Engineer: A tryptophan on a helix marks this site, with charged residues nearby. The target is a PASTA domain-containing protein from Actinomycetota, possibly one domain of it.

Target: MANTRVHRLISDGPPIRTWVMPDLGGLGRQRAESWVEDSGFRVTVRQVRITGRPAGTVVGQLPLAGYPIRSNDIVELTVAR

Starting antibody Fv: VH: EVQLEQSGAELMKPGASVKISCKATGYTSSSNYIEWIKQRPGHSLEWIGEIDIEERWTYYNEKVKGKVTFTADASSNTAYMQLSSLTSEDSAVYYCARDEVGGYYWGQGTTLTVSS VL: DIELTQSPATLSVTPGDSVSLSCRASQSVSSFLHWYQQKSHESPRLLIKYSSLSISGIPSRFSGSGSGTDFTLSINSVETEDFGVYFCQQVLNNPLTFGGGTKLDIK

In silico complex, binder last:
């Protein structure tokens, strides 16, 4: 039996989505938050003073880019002010 | 439900300045940005930039440097875009827009005509 | 700036046909691409968010796919109210940019 059909039969409820965290650095706060919330994650924002970075720009994130994230996980965005 | 109401059409002479308003109503998500988009007849949409109504952070497309100024009044949830030194190339429909969870909302557009 | 190239420029179809509209980015935008419909003398309307996210209130005949540089908007069984211009927009890098549009004409 093809592995695809076996995996489909094993998953008898809604699949738990696991995503790879994208690099949100450099995005404006609005777009980063929109992506996080529309993807089904929760978001918190903290602001930091950083010279040389445009105000309202994402300068940090948790989870880091490339790490796994699941539905309802919390994403922390650090935004330049 | 989010709604964006823009000020009415404007007929202006070259060299003048004009200010277009965009009032947002309804609940918003965790940020309060208003984006501005230009559409000339027969052209695609051109993103002008954005302003955070609460924090007043702005981003301007380099192509509009010196032409456009964003302001906002947080108490009325209203954003403004001022265009200065008008030329015929500024004749367009100008939209405000707003990103929300599960949606992206546009104002009805403000037609600006610049003619001698 | 990231350029978005839409093809074809114009499509003429009979109601009931299924169509695919293409949007290609000059560099990867991951899934950060939206699709809009604009009818004559109206504001654009969001159809698809982040390449493939369905929007409440949009008919299910609209669907999106793709990531990176190649994106497709599919309309299954086109209806007469679907005529208009369709735009893609990348929302990854400032300045945000739109494609040139695909005009859908209904015969």
């Amino acid at each position: 039996m093809a592995n695809t059909r076996v995996h489909r039969l094993i998953s008898d409820g809604p699949p738990i989505r696991t995503w790879v965290m994208p690099d949100l650095g450099g995005l404006g706060r609005q777009r980063a938050e929109s992506w996080v919330e529309d993807s089904g994650f929760r978001v918190t924002v903290r602001q930091v003073r950083i010279t040389g970075r445009p105000a309202g720009t994402v300068v940090g994130q948790l989870p880091l880019a490339g790490y796994p994230i699941r539905s309802n996980d919390i994403v922390e965005l650090t935004v330049a002010r | 439900e989010v709604q964006l109401e823009q000020s009415g059409a404007e007929l202006m002479k070259p060299g003048a300045s004009v200010k277009i308003s965009c009032k947002a109503t309804g609940y918003t998500s965790s940020s309060n940005y208003i984006e501005w988009i230009k559409q000339r007849p027969g052209h695609s949409l051109e993103w002008i930039g954005e302003i955070d109504i609460e924090e007043r952070w702005t981003y301007y497309n380099e192509k509009v440097k010196g032409k456009v100024t964003f302001t906002a009044d947080a108490s009325s949830n209203t954003a403004y875009m001022q265009l200065s030194s008008l030329t015929s190339e500024d004749s367009a429909v100008y939209y405000c827009a707003r990103d929300e969870v599960g949606g992206y909302y546009w104002g009805q557009g403000t037609t600006l005509t610049v003619s001698s | 700036d990231i350029e978005l190239t839409q093809s074809p420029a114009t499509l003429s179809v009979t109601p009931g046909d299924s169509v695919s509209l293409s949007c290609r980015a000059s560099q990867s935008v991951s899934s950060f691409l939206h699709w809009y419909q604009q009818k004559s003398h109206e504001s654009p309307r969001l159809l698809i968010k982040y390449s493939s996210l369905s929007i409440s209130g949009i008919p299910s005949r609209f669907s999106g796919s793709g990531s990176g540089t190649d994106f497709t908007l599919s309309i299954n069984s086109v209806e007469t109210e679907d005529f208009g211009v369709y735009f893609c927009q990348q929302v990854l890098n400032n300045p945000l940019t739109f494609g040139g549009g695909t005009k859908l004409d209904i015969k």

Analyst: Every structure and binding change here is a computational prediction, not a measurement. Numbering runs sequentially along each chain. Residues marked HC or LC belong to the antibody's heavy or light chain, and unmarked ones to the target.

Engineer: The starting design is our baseline. HC Tyr33 rests against Gln30, and LC Phe32 against Leu27 and Trp35. Say what HC Y33L with LC F32I does to the interaction.

Analyst: It is predicted to loosen greatly, and no reliable pose emerges. Two aromatic rings go at once, so neither mutation can take the blame alone.

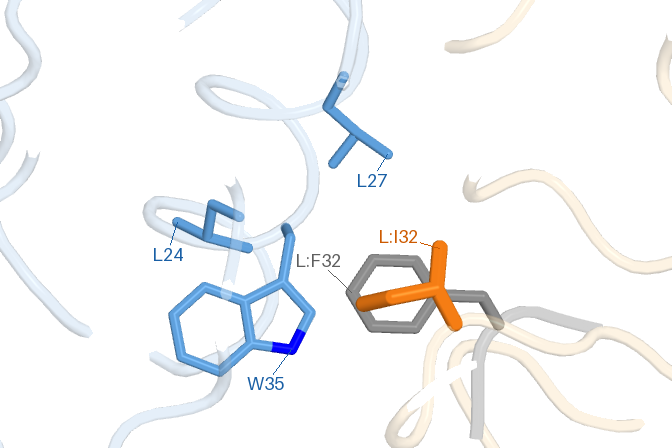
LC F32I beside Leu24, Leu27 and Trp35, with the old side chain gray, the new one orange and target residues blue. The close-ups each come from a single predicted structure, whose polar contacts are dashed; the text goes by what most predictions agree on, which may be fewer bonds.

Engineer: Could HC Y33E with LC L53M cost the binder some grip? That tyrosine meets Gln30, and the leucine, in CDR-L2, meets Asp38.

Analyst: No, the predicted grip tightens, and this candidate becomes the baseline. HC Glu33 and HC Ser31 hydrogen-bond with Gln30, while LC Met53 stays against Asp38. Bonds from LC Lys49 and LC Tyr50 to Ser34 disappear. Polar partners plausibly suit Gln30, but the two mutations share the credit.

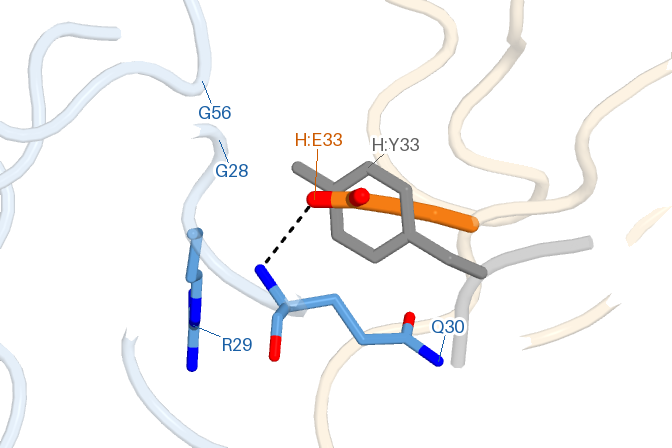
HC Y33E with Gly28, Arg29, Gln30 and Gly56.

Engineer: HC Trp57, in CDR-H2, lies over Ala55 and Gly56. Can you tell me whether HC W57T damages the interface?

Analyst: Yes, predicted binding suffers. Threonine finds no lasting contact, the pose shifts, and HC Glu33 and HC Asp99 each lose a hydrogen bond to Gln30. Such small target residues probably leave a surface best covered by a broad ring.

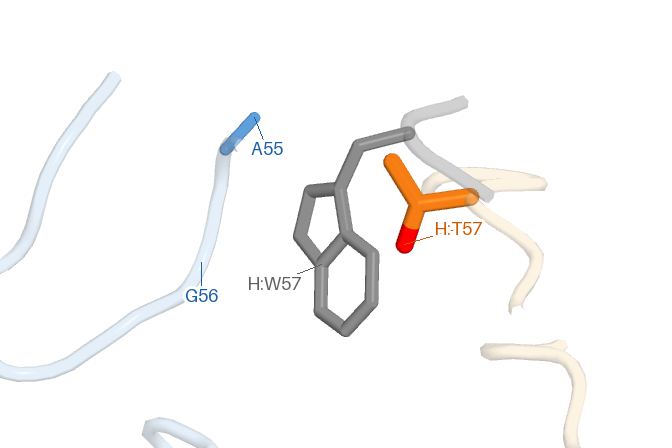
HC W57T with Ala55 and Gly56.

Engineer: HC Val101, in CDR-H3, leans on Glu37. Can HC V101R out-bind the baseline?

Analyst: No, the prediction is a tie, so valine stays. Arginine touches Glu37 without forming a salt bridge. Hydrogen bonds appear elsewhere, to Glu33 and Ser34, but bring no net gain.

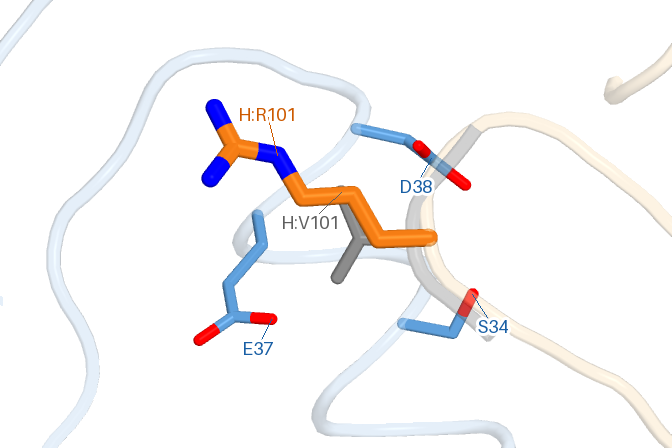
HC V101R with Ser34, Glu37 and Asp38.

Engineer: Say what HC V101H with LC F32Y does. The valine touches Glu37, and the phenylalanine sits among Leu24, Leu27 and Trp35.

Analyst: The modelled interaction loosens. Histidine keeps Glu37 and hydrogen-bonds to Asp38, while tyrosine loses Leu24. Poorer nonpolar packing may outweigh the new bond, though this candidate cannot separate the two.

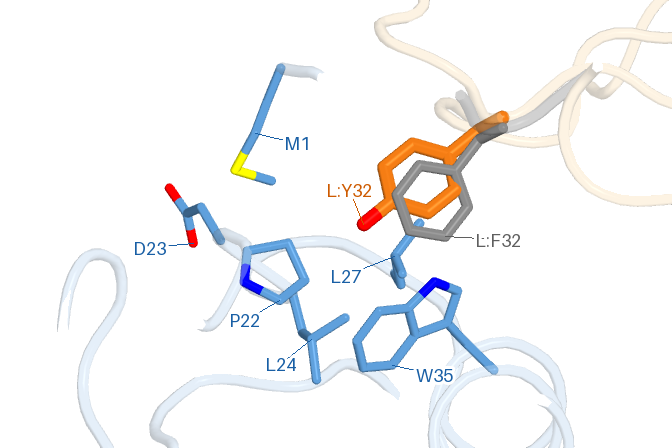
LC F32Y with Met1, Pro22, Asp23, Leu24, Leu27 and Trp35.

Engineer: Could HC W57Q, replacing the ring over Ala55 and Gly56, cost some grip?

Analyst: Yes, the computed grip loosens. Glutamine hydrogen-bonds to the Ala55 backbone, but the same Gln30 bonds vanish as with threonine. I infer that the ring also helps position the heavy chain.

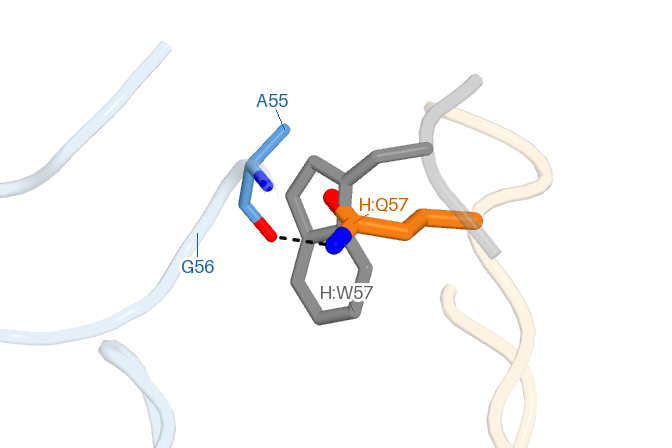
HC W57Q with Ala55 and Gly56.

Engineer: LC Tyr50 lies against Trp35 and Asp38 and hydrogen-bonds to the Trp35 backbone. Does LC Y50L damage the interface?

Analyst: Yes, binding is expected to suffer. Leucine keeps only the nonpolar contact with Trp35. Tyrosine probably fits because it offers both a ring and a hydroxyl.

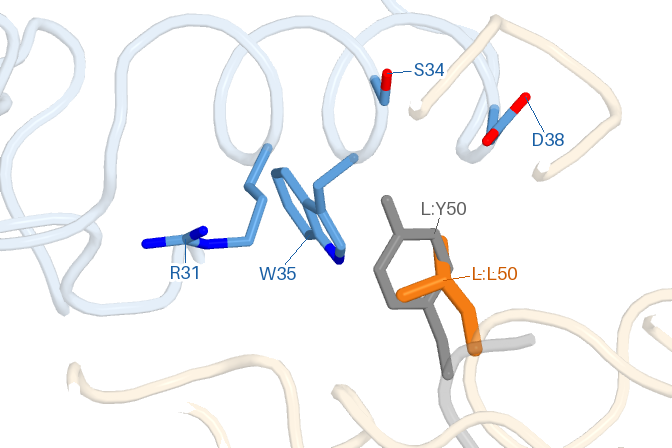
LC Y50L with Arg31, Ser34, Trp35 and Asp38.

Engineer: HC Ser30, in CDR-H1, only grazes Arg29 and Glu33. Can HC S30K out-bind the baseline?

Analyst: Yes, it is predicted to, and it becomes the baseline. Lysine just brushes Glu33 and Val43, and LC Tyr50 gains a hydrogen bond to Asp38. Positive charge near the acidic helix may help, but the lysine's contacts explain little.

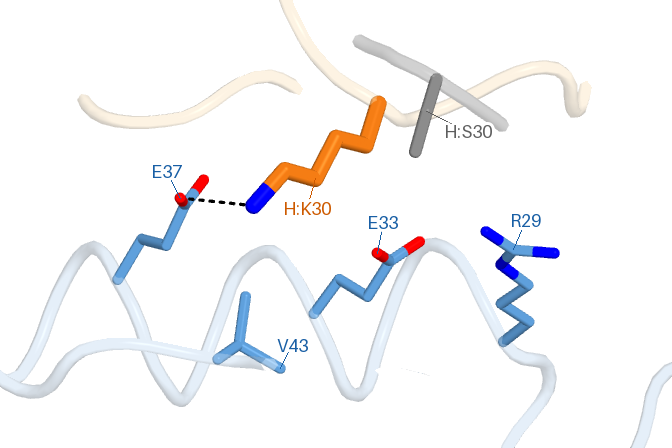
HC S30K with Arg29, Glu33, Glu37 and Val43.

Engineer: HC Asp52 has no lasting target contact, and HC Gly102 bonds to Asp38 through its backbone. Say what HC D52V with HC G102N does.

Analyst: The predicted interaction loosens. Valine makes no lasting contact either, asparagine keeps the backbone bond, and contacts with Arg81 and Ser34 appear elsewhere. None of that explains the loss. Either mutation might strain its loop.

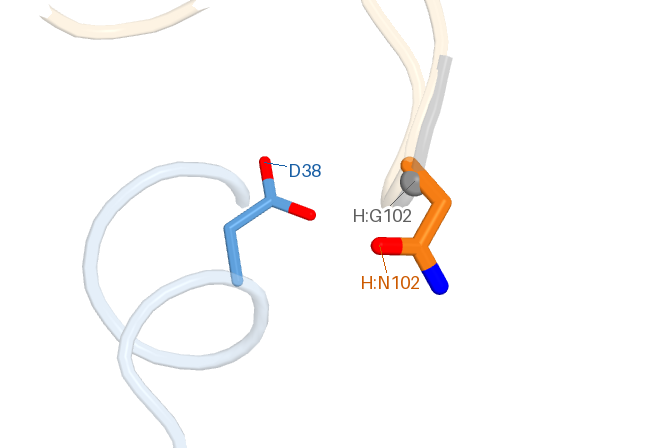
HC G102N with Asp38.

Engineer: LC Ser52, in CDR-L2, has no regular target partner. Could LC S52D cost some grip?

Analyst: No, the modelled grip stays as before, and so does the baseline. Aspartate finds no partner either, so this position probably lies outside the working interface.

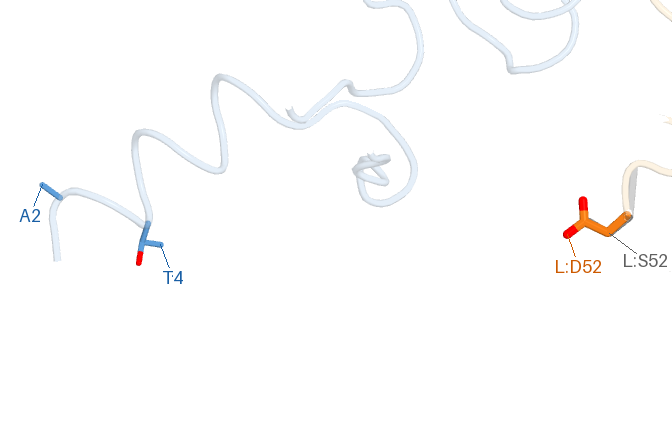
LC S52D with Ala2 and Thr4.

Engineer: LC Met53 rests against Asp38. Can you tell me whether LC M53Q damages the interface?

Analyst: Yes, predicted binding suffers. Glutamine still touches Asp38, but LC Tyr50 loses its bond there, while new ones form to Ser34 and the Arg31 backbone. A nonpolar neighbour may hold that tyrosine in place better.

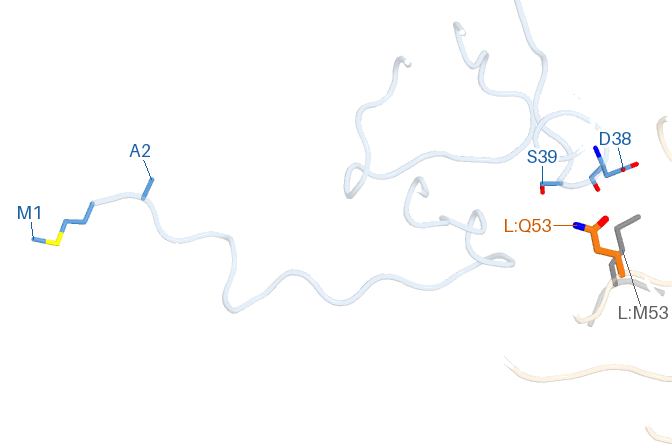
LC M53Q with Met1, Ala2, Asp38 and Ser39.

Engineer: HC Asp99, in CDR-H3, sits near the like charge of Asp38. Can HC D99T out-bind the baseline?

Analyst: No, it falls far short in the prediction. Threonine makes a backbone hydrogen bond with Gln30 and bonds to Ser34 return, while LC Tyr50 again loses its bond to Asp38. That hardly explains so large a drop. The aspartate may shape its loop or complement nearby Arg31.

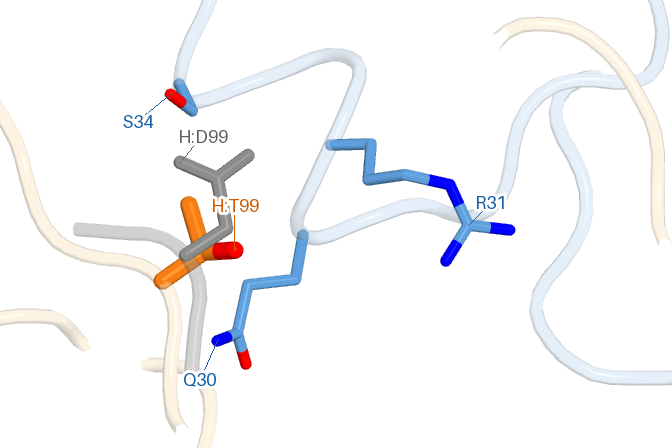
HC D99T with Gln30, Arg31 and Ser34.

Engineer: LC Phe32, in CDR-L1, now contacts Pro22, Leu27 and Trp35. Say what LC F32Y does alone.

Analyst: The computed interaction loosens sharply. Tyrosine hydrogen-bonds to the Asp23 backbone but loses Pro22. This nonpolar patch seems to accommodate a hydroxyl poorly, which could also explain the earlier result with HC V101H.

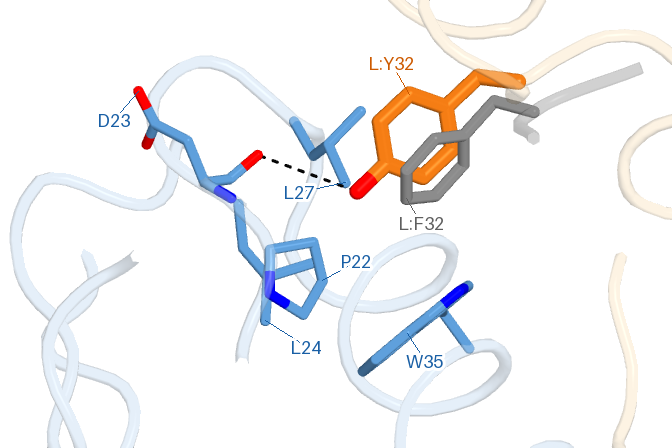
LC F32Y with Pro22, Asp23, Leu24, Leu27 and Trp35.

Engineer: Could HC D52N with LC N94I cost some grip? The aspartate has no lasting contact, and the asparagine, in CDR-L3, hydrogen-bonds to Arg31.

Analyst: No, the predicted grip holds, and the baseline stands. HC Asn52 stays unengaged, and isoleucine only skims Gly26 and Arg31. HC Glu35 gains a salt bridge to Arg31, perhaps offsetting the lost bond.

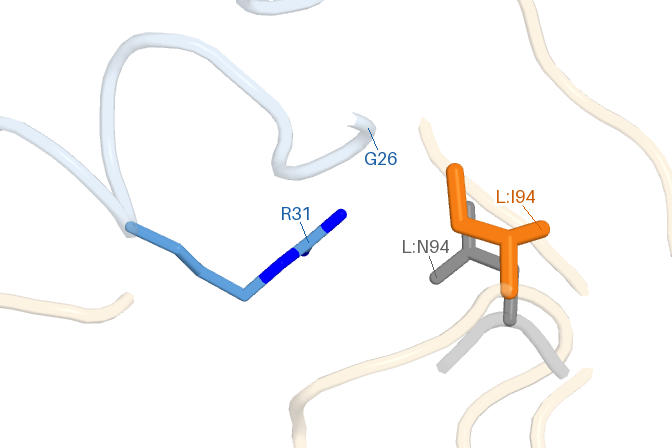
LC N94I with Gly26 and Arg31.

Engineer: LC Leu92, also in CDR-L3, makes glancing contact with Leu27. Does LC L92R damage the interface?

Analyst: No, predicted binding benefits greatly, making this the baseline. Arginine forms a salt bridge with Asp23 and hydrogen-bonds to the backbones of Asp23 and Gly25. Its long side chain and multiple donors likely suit the loop's exposed oxygens. HC Asn32 also bonds to Gln30, and HC Glu35 pairs with Arg31.

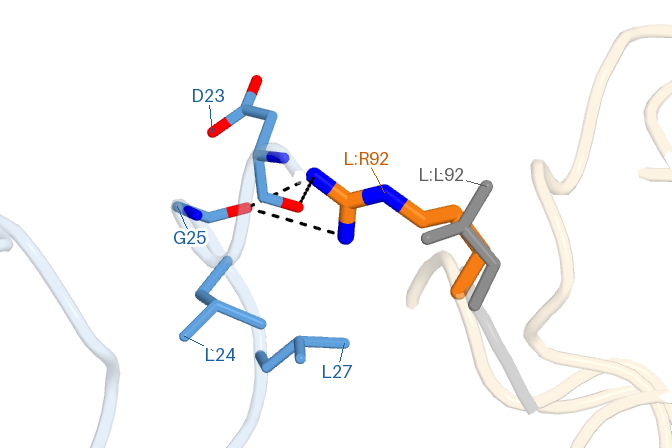
LC L92R with Asp23, Leu24, Gly25 and Leu27.

Engineer: Can HC V101A, trimming the valine against Glu37, out-bind the baseline?

Analyst: No, they tie in the prediction, so valine remains. Alanine only brushes Ser34, Glu37 and Asp38. Contacts with Arg29 and Ser34 appear elsewhere, while LC Arg92 loses its salt bridge. Since arginine also ties at HC position 101, side-chain size seems to matter little there.

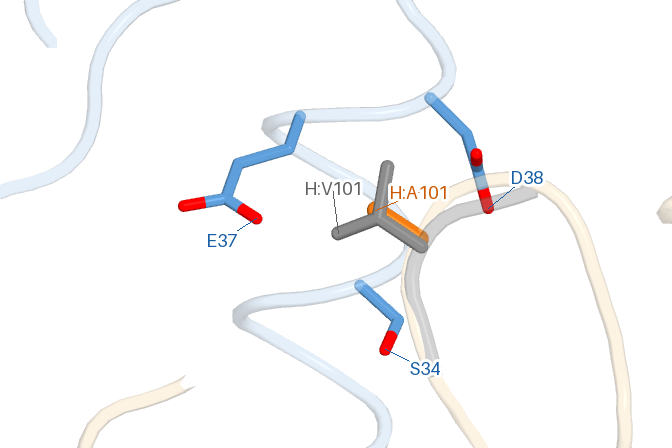
HC V101A with Ser34, Glu37 and Asp38.

Engineer: Which design comes out best overall?

Analyst: The one carrying HC S30K, HC Y33E, LC L53M and LC L92R. Its interface is confidently modelled, and its predicted binding is far better than the start's.

Final sequence: VH: EVQLEQSGAELMKPGASVKISCKATGYTSKSNEIEWIKQRPGHSLEWIGEIDIEERWTYYNEKVKGKVTFTADASSNTAYMQLSSLTSEDSAVYYCARDEVGGYYWGQGTTLTVSS VL: DIELTQSPATLSVTPGDSVSLSCRASQSVSSFLHWYQQKSHESPRLLIKYSSMSISGIPSRFSGSGSGTDFTLSINSVETEDFGVYFCQQVRNNPLTFGGGTKLDIK

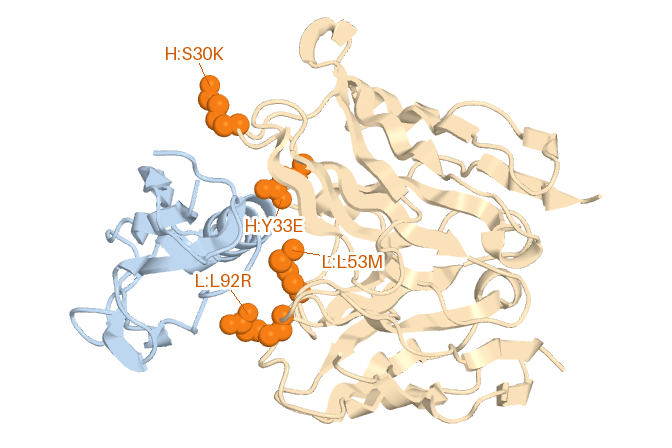
The whole final complex, with the target pale blue, the binder pale orange and side chains that differ from the start as orange spheres.

Engineer: What does this target want from a binder?

Analyst: The predictions favor aromatic cover at three places: LC Phe32 on Leu27 and Trp35, LC Tyr50 on Trp35 and Asp38, and HC Trp57 on Ala55 and Gly56. They favor arginine at LC 92 for the Asp23 loop, lysine at HC 30 and aspartate at HC 99. Glutamate at HC 33, facing Gln30, and methionine at LC 53 are favored as a pair. In the model, HC Glu35 and HC Glu50 balance Arg31, HC Glu55 pairs with Arg29, and LC Lys49 with Asp38.

HC 101 and LC 52 tolerate the single mutations tried. The predictions argue against removing those rings, adding a hydroxyl at LC 32, putting glutamine at LC 53, or replacing HC Asp99 just because a like charge is near. An extra hydrogen bond does not appear to repay lost packing at this site.